The target is a phytoene/squalene synthase family protein from Aestuariivirga.

Target sequence: MEAIVRERDRDRYLSTFFAPDGKRPHLLALYAFNAEVVKVRDVVSEPHLGMIRLQWWRDTIEGICQGAAAPQHPVAVALAGAIAEGGLPKQALLDLVTAHEFDLFHDPMPGLTELEAYLGEAWSRLIVMAAMVLDREAAPRASECAGLAGVAQGLALILGDPRHRGPFLPQGMDVKAVLGHAENRLAQAMALLPQLPRSVLPAFLPVSLTGLYLAKIDRRPEVPLQVSALRRQWHMWWTAKRWG

Starting minibinder: FFFDFDEKKNYEKLLKLVENPKTKINRFILHLVLRFLRENGAGGYTIEDLKKMSKEEIIKLIKETWEKR

In silico complex, binder last:
């Protein structure tokens, strides 16, 4: 799990070091699972092949929850542990898979409202699920902050990839307008963050980098976002000390 | 964003989304409606069923499902 998350989602990998030792393996399982679902759009040649891969994950999750042995897939084995001991609800995992069906069908995004709905189901959901792993009872108090933060984080990642962002840009909106919206959502999320229980804060640490990403994108919108691993690690460590 | 631990908030967010005149009903919006229907006692609908409905009919279905839950 560590190698998969480190390679595929380094910001979330770094955030797991601030979680309790008993929770960290389940966060890694969740984040590795997310990486597998997100990867589907990159590894298939057409949408129907992607749907088959997403259906395999649905069947796997259903089977694990019904007491079946996990498939011989390292992420599925780890996910079974997170379901059994990490407090991850079946339906939340299935809904995350469903949200990423949009990745396979490159329909134009009709507007900002629809884009936010998608980002909420994909990025904000992942933040709430991480909060459930950290503190199941506290997680509901994080929902509004996670909603706002996940939108900002998802927009930064989409805007940071000029080659693939096109289908996600709402019709009639330029990159600067979407960036301004992301900055506003981040500001709203950060205003709520101090009210959250400290136990769920590691789920939000990846979002601490979002402001840095948005500022860099604003300066050079057509250049792929790149920030050194050392700078990301230092920034997250400093943020964790300030929040903690 | 449209999954909350508070079921009333989920209903209100979905209804506000679909009632918005600027919202175009696409495949993703229909999946959100299906999840709502499933979670609130109306799980017999398919995506194809919803595609045949007007936006106004979908709004009515959301409201009736919430009222009957």
């Amino acid at each position: 799990m560590e190698a998969i998350v480190r390679e595929r989602d380094r910001d979330r990998y770094l955030s797991t070091f601030f979680a309790p030792d008993g929770k960290r393996p389940h966060l890694l399982a969740l984040y590795a699972f997310n990486a597998e679902v997100v990867k589907v759009r990159d590894v298939v040649s057409e949408p129907h092949l992607g749907m088959i891969r997403l259906q395999w994950w649905r069947d796997t999750i259903e089977g694990i929850c019904q007491g079946a042995a996990a498939p011989q897939h390292p992420v599925a084995v780890a996910l079974a542990g997170a379901i059994a001991e990490g407090g991850l609800p079946k339906q939340a995992l299935l809904d995350l898979v469903t949200a990423h069906e949009f990745d396979l069908f490159h329909d134009p995004m009709p507007g900002l409202t629809e884009l936010e709905a998608y980002l909420g189901e994909a990025w904000s959901r992942l933040i709430v699920m991480a909060a459930m792993v950290l503190d199941r009872e506290a997680a509901p108090r994080a929902s509004e902050c996670a909603g706002l933060a996940g939108v900002a984080q998802g927009l930064a990642l989409i805007l940071g990839d000029p080659r693939h962002r096109g289908p996600f840009l709402p019709q009639g909106m330029d990159v600067k307008a979407v960036l301004g919206h992301a900055e506003n959502r981040l500001a709203q999320a950060m205003a709520l963050l101090p009210q959250l229980p400290r136990s769920v804060l590691p789920a939000f640490l990846p979002v601490s980098l979002t402001g840095l990403y948005l500022a860099k994108i604003d300066r050079r919108p057509e250049v792929p976002l790149q920030v050194s691993a050392l700078r990301r690690q230092w920034h997250m460590w400093w943020t964790a000390k300030r929040w903690g | 964003f449209f999954f909350d631990f508070d079921e009333k908030k989920n209903y209100e967010k979905l209804l506000k989304l679909v009632e918005n005149p600027k919202t175009k009903i696409n495949r993703f919006i229909l999946h959100l409606v299906l999840r709502f229907l499933r979670e609130n006692g109306a799980g017999g609908y398919t995506i194809e069923d919803l595609k045949k409905m007007s936006k106004e009919e979908i709004i009515k279905l959301i409201k009736e499902t919430w009222e009957k839950r």

All structures and outcomes here come from computed predictions, and no affinity has been measured.

Q: The binder's loop residue Phe3 rests against the target's Arg125 and Val128. What happens on mutating Phe3 to Gln?

A: Predicted binding is weaker, and the parent sequence stays. No reliable pose emerges, though a polar amide may be a poor substitute for a ring beside Val128.

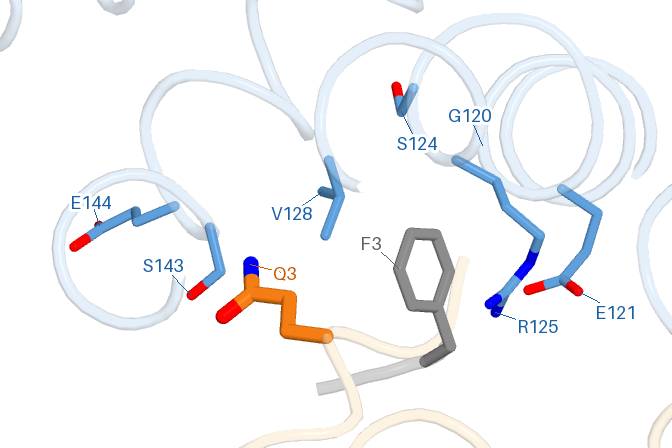
Phe3 to Gln near target Arg125 and Val128, with the old side chain gray, the new one orange and target residues blue. In every panel, a dashed line is a polar contact in that particular model; the text follows the consensus of the predictions, so the two can differ.

Q: What about binder Phe3 to Arg, at the same Arg125 and Val128 patch?

A: Predicted affinity falls, so Phe3 remains. The complex is too uncertain to read, but a positive charge near the target's Arg125 could be unwelcome.

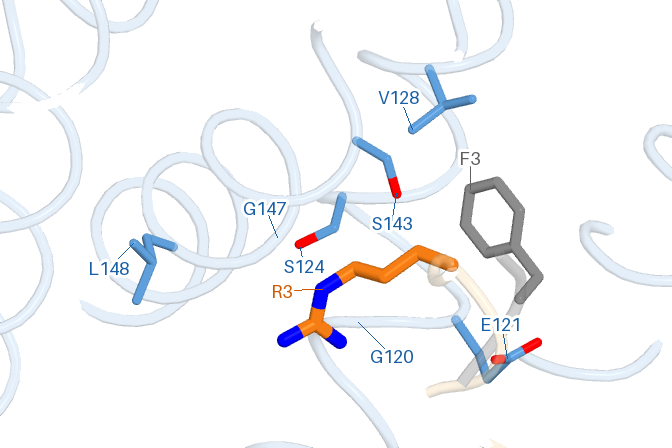
Phe3 to Arg, with target Glu121, Ser124 and Val128.

Q: In the same binder loop, Phe2 touches the target's Ala117 and makes a backbone hydrogen bond to Glu121. How does Phe2 to Leu fare?

A: Predicted binding is about the same, and the mutation is not kept. Leu2 has no lasting target contact, suggesting that this ring contributes little.

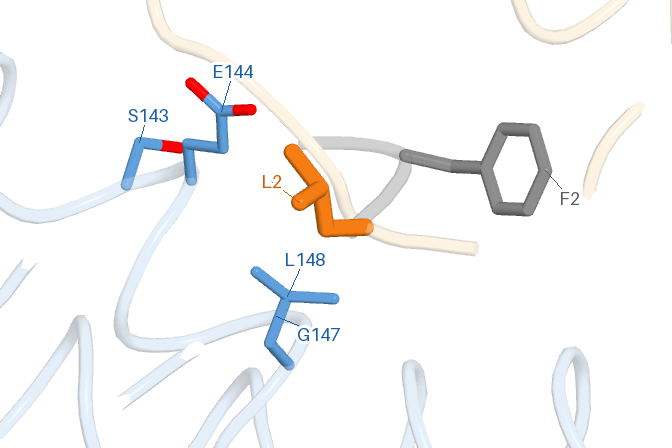
Phe2 to Leu near target Ser143, Glu144 and Gly147, with the old binder overlaid on the new pose.

Q: Arg35, in the binder's second helix, forms salt bridges with the target's Asp95 and Glu121, close to the like-charged Arg125. What does Arg35 to Lys do?

A: Predicted affinity holds steady, and Arg35 stays. Lys35 still lies against Asp95 and near Arg125, without the salt bridges. A positive charge in this partly acidic area may be enough.

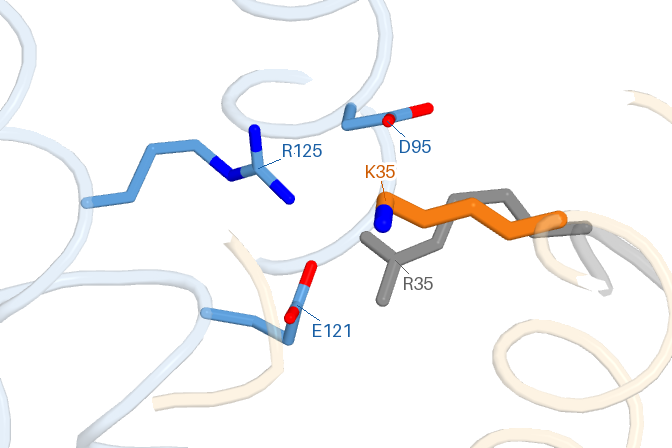
Arg35 to Lys, with target Asp95, Glu121 and Arg125.

Q: The binder's loop residue Pro21 has no consistent target contact. What comes of Pro21 to His?

A: The design is an equally good predicted binder and is set aside. His21 meets the target's Pro110 and hydrogen-bonds to Glu114, but binder Lys24 loses its hold on both, and Ile29 leaves Glu114. Gains and losses probably cancel.

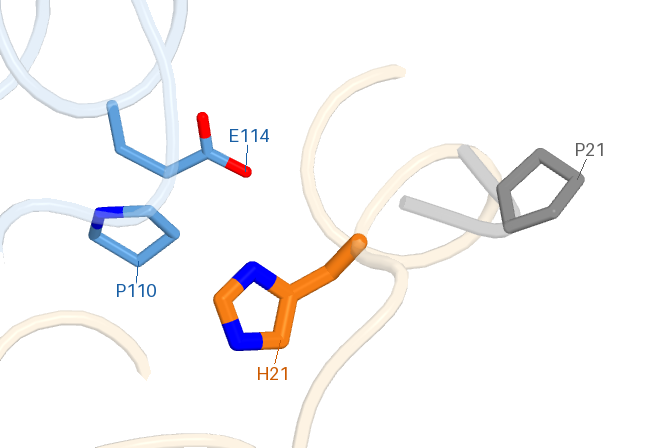
Pro21 to His beside target Pro110 and Glu114, with the old binder overlaid on the new pose.

Q: How does Arg35 to Gln affect the binder, given the arginine's salt bridges to target Asp95 and Glu121?

A: It makes a poorer predicted binder, and the parent sequence stands. There is no trustworthy pose, but since lysine is tolerated, losing the positive charge is a plausible cause.

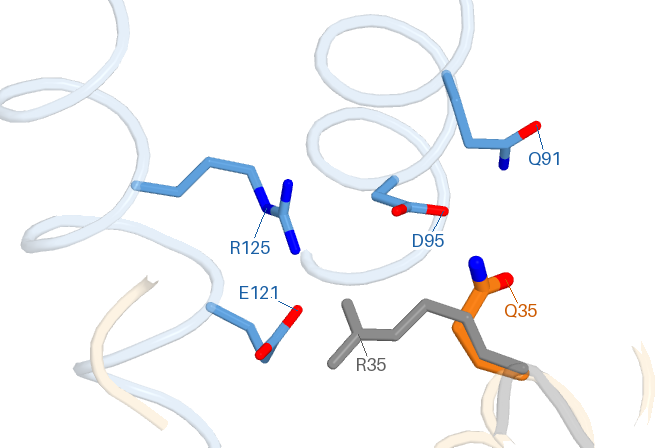
Arg35 to Gln, overlaid on the earlier design's pose, with target Asp95, Glu121 and Arg125.

Q: What follows from binder Phe3 to Met, where the ring lies on target Arg125 and Val128?

A: Predicted binding is weaker, so the mutation is dropped. The binder cannot be placed with confidence. A flexible hydrophobic chain apparently does not replace the ring here.

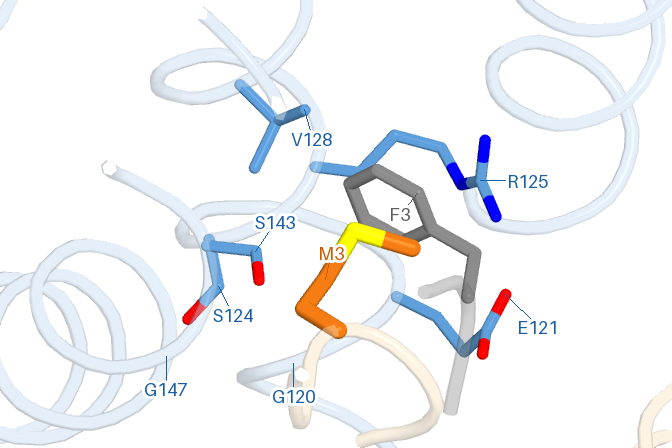
Phe3 to Met, with target Ser124, Arg125 and Val128.

Q: And binder Phe3 to Leu, facing those same target residues?

A: Predicted affinity falls, the parent sequence is unchanged, and the pose is again uncertain. With polar, charged and aliphatic replacements all losing ground, this parent seems to rely on the flat ring.

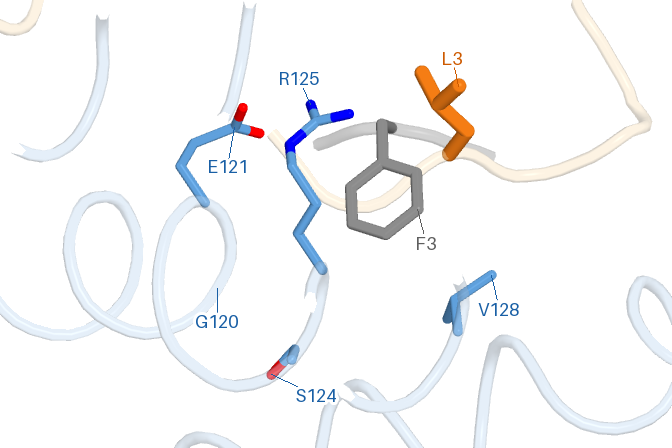
Phe3 to Leu, overlaid on the earlier design's pose, with target Arg125 and Val128.

Q: Phe28, in the binder's second helix, sits against the target's Ala117, Tyr118 and Glu121. What is the effect of Phe28 to Leu?

A: Predicted binding hardly moves, and Phe28 is retained. Leu28 keeps Ala117 and Tyr118 while giving up Glu121, so a smaller hydrophobic side chain appears adequate.

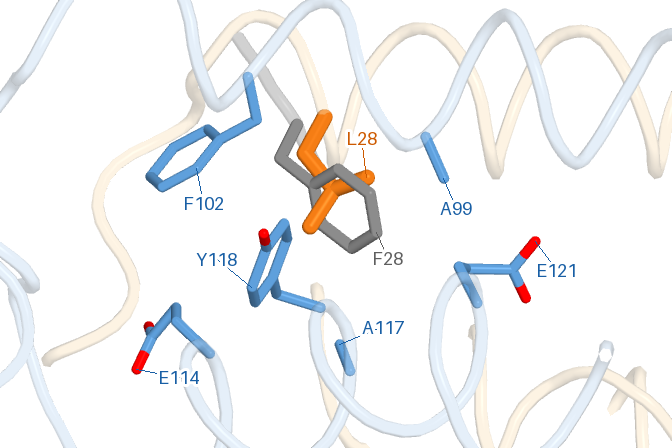
Phe28 to Leu, with target Ala117, Tyr118 and Glu121.

Q: Binder Leu17, in the first helix, touches target Thr113. Loop residue Asn26 grazes target Pro110 and Glu114, and His31, in the second helix, contacts target Thr98 and hydrogen-bonds to Glu101. What happens with Leu17 to Met, Asn26 to Ile and His31 to Asn together?

A: Predicted binding is far stronger, and this design becomes the parent sequence. Met17 reaches Glu114 as well as Thr113, Ile26 settles against target Phe102, Asp107 and Pro110, and Asn31 preserves the histidine's contacts. Binder Phe5 leaves target Val128 and Met132, and binder Lys24 leaves Pro110. Covering Phe102 and Pro110 with a hydrophobic side chain could explain the gain, but no single mutation can be credited.

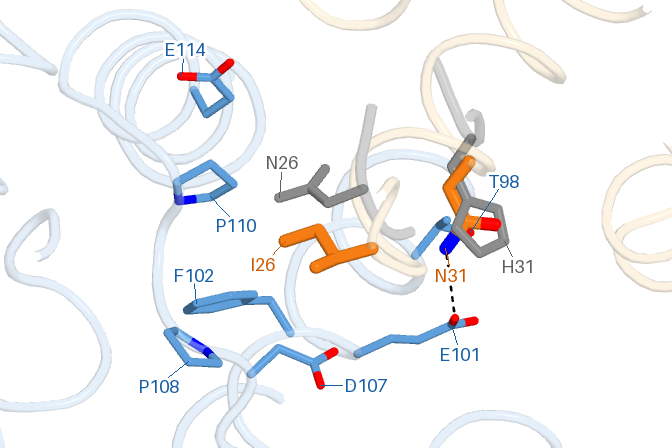
His31 to Asn and Asn26 to Ile, with target Thr98, Glu101, Phe102, Asp107 and Pro110.

Q: Arg27, in the binder's second helix, forms a salt bridge with the target's Glu101. What does Arg27 to Gln bring?

A: Predicted affinity is essentially unchanged, so Arg27 stays. Gln27 hydrogen-bonds to Glu101 instead, which suggests that the charge is dispensable.

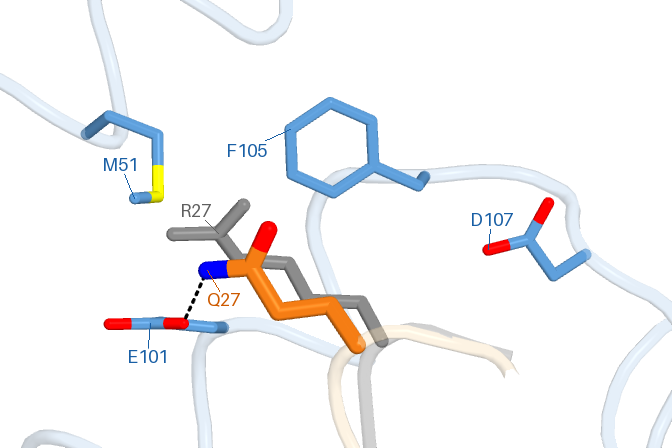
Arg27 to Gln, with target Glu101 and Phe105.

Q: What about binder Arg27 to Asn, a shorter amide in place of that bridge to target Glu101?

A: The design is a comparable predicted binder and is not adopted. Asn27 makes no regular contact with the target, so even the hydrogen bond seems optional.

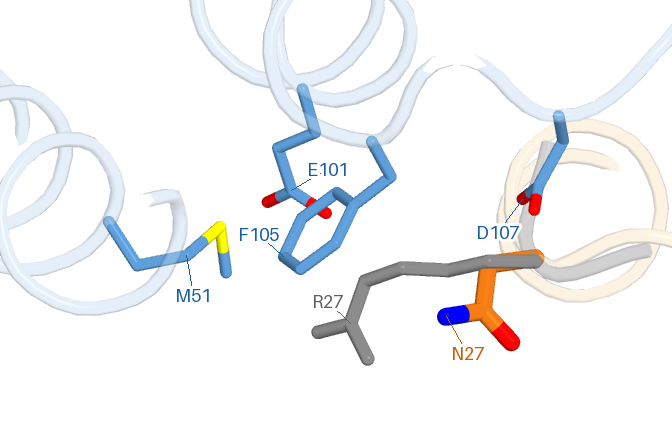
Arg27 to Asn, with target Glu101 and Phe105.

Q: In the current parent sequence, binder Phe3 lies on the target's Ser124, Arg125 and Val128. How does Phe3 to Gly turn out?

A: Predicted binding stays about level, and Phe3 is kept. Gly3 only brushes target Gly147 and Leu148. The contacts do not explain the contrast with the earlier replacements, though this parent may depend less on the ring than the starting design does.

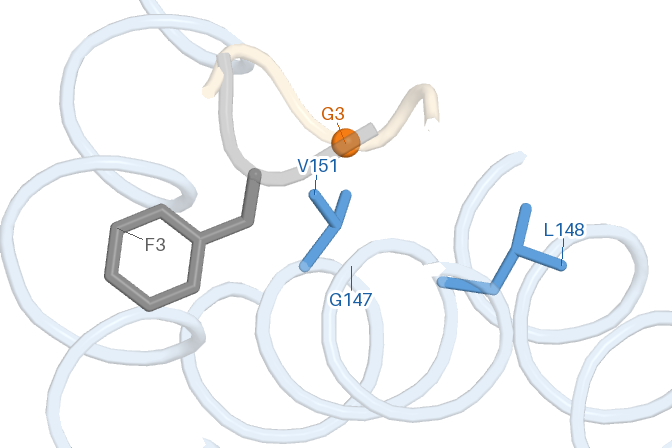
Phe3 to Gly near target Gly147, Leu148 and Val151, with the old binder overlaid on the new pose.

Q: Phe1, at the tip of that binder loop, contacts the target's Glu116, Leu148, Val151 and Arg185. What results from Phe1 to Met?

A: There is no clear change in predicted affinity, and the parent sequence stands. Met1 just skims target Glu121. This end of the binder may be able to rearrange at little cost.

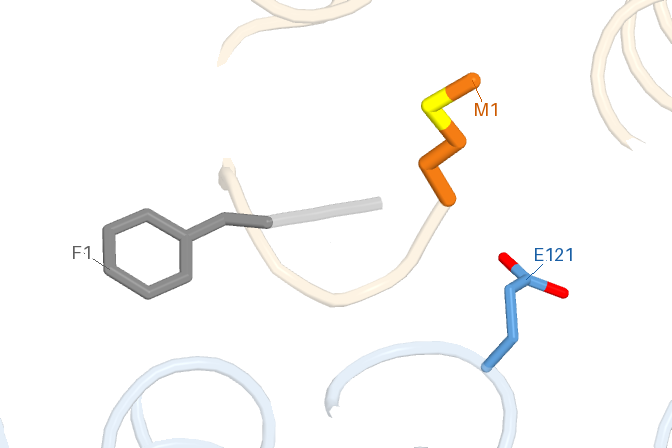
Phe1 to Met beside target Glu121, with the old binder overlaid on the new pose.

Q: Binder Arg35 now forms its salt bridge only with the target's Glu121, still near Arg125. What does Arg35 to Lys do in this setting?

A: Predicted affinity rises, and Lys35 is carried forward. It keeps the Glu121 bridge and also touches Asp95, while binder Phe3 gains target Gly147. Lysine's slimmer tip may fit better between the acids in this parent, although the same mutation is neutral in the starting design.

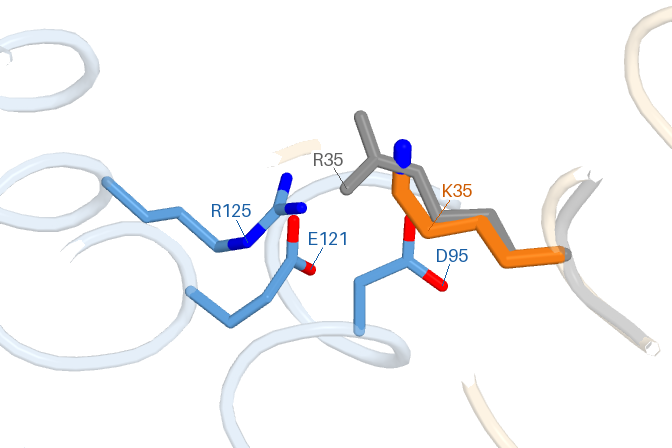
Arg35 to Lys, with target Asp95, Glu121 and Arg125.

Q: In the binder's middle loop, Thr23 touches target Pro110, and Ile26 covers target Phe102, Asp107 and Pro110. Binder Lys35 contacts target Asp95 and bridges to Glu121. How do Thr23 to Val, Ile26 to Asn and Lys35 to Arg fare together?

A: The design is a much poorer predicted binder and is discarded. Val23 retains Pro110, Asn26 only grazes Asp107, and Arg35 keeps Glu121 but not Asp95. Binder Phe3 also shifts back toward target Arg125 and Val128. The previous design suggests that arginine costs something, and losing isoleucine's hydrophobic contact may add to that, but the shares are unknown.

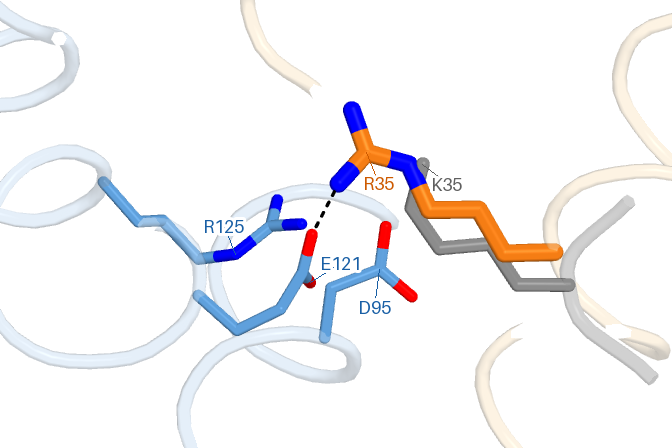
Lys35 to Arg, with target Asp95, Glu121 and Arg125.

Q: Arg38, in the binder's second helix, lies against the target's Gln91 and forms a salt bridge with Asp95. What happens with Arg38 to Leu?

A: Predicted affinity falls sharply, so Arg38 remains. Leu38 scarcely reaches Gln91 and cannot pair with Asp95, and binder Lys35 loses its packing against target Glu121. A short hydrophobic side chain probably suits this polar spot badly.

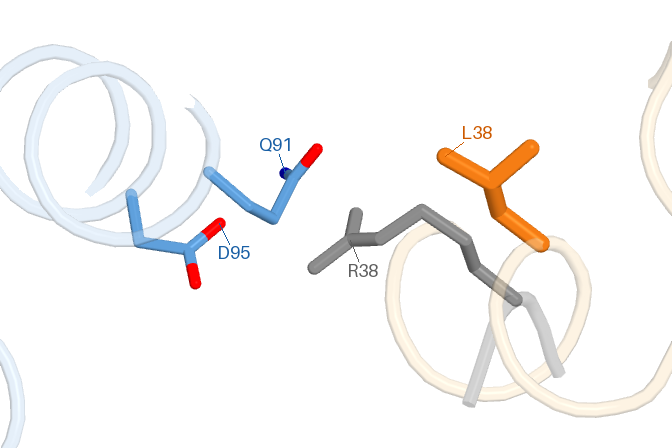
Arg38 to Leu, with target Gln91 and Asp95.

Q: Binder Phe28 now contacts the target's Ala117 and Tyr118. What is the result of Phe28 to His?

A: Predicted binding is stronger, and the mutation is kept. His28 holds both contacts, adds target Phe102, Met109 and Glu114, and hydrogen-bonds to the Glu114 backbone. Binder Leu32 also gains target Ala117. Histidine probably helps by combining a ring that packs with a hydrogen bond that neither phenylalanine nor leucine side chains can make.

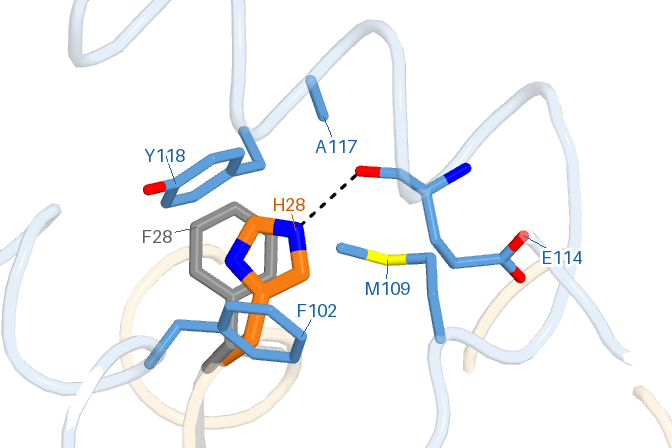
Phe28 to His, with target Phe102, Met109, Glu114, Ala117 and Tyr118.

This last design is the best overall, with a confidently modelled interface and far stronger predicted binding than the start. It carries Leu17 to Met, Asn26 to Ile, Phe28 to His, His31 to Asn and Arg35 to Lys.

Final sequence: FFFDFDEKKNYEKLLKMVENPKTKIIRHILNLVLKFLRENGAGGYTIEDLKKMSKEEIIKLIKETWEKR

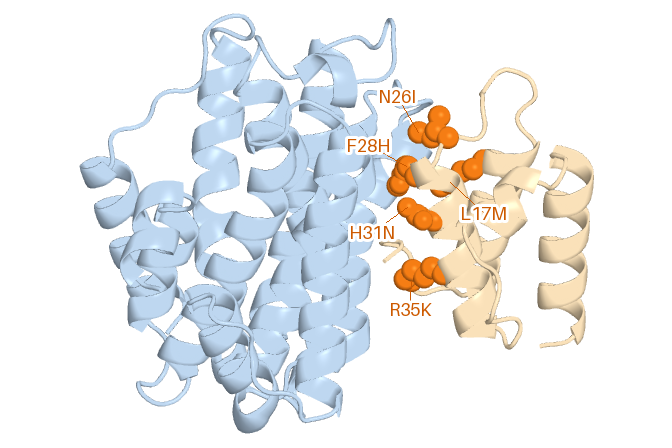
The final complex, with the target pale blue, the binder pale orange and side chains that differ from the start as orange spheres.

Against this target, the predictions favor an interface built on the binder's second helix and the loop before it. Binder position 28 does best with histidine, which packs by the target's Ala117 and Tyr118 and bonds to the Glu114 backbone. Positive side chains are favored facing the target's acids: Arg38 at Asp95, and Lys35 at Glu121 once the surrounding mutations are in place. Hydrophobic Ile26 on target Phe102 and Pro110, Met17 by target Thr113 and polar Asn31 at target Glu101 are favored as a set, with their separate contributions unresolved.

Binder positions 1, 2, 21 and 27 tolerate the replacements tried, while Phe3 seems to matter mainly in the starting design. The predictions argue against removing the charge at binder position 35 or 38, and against combining Val23 with a return to Asn26 and Arg35.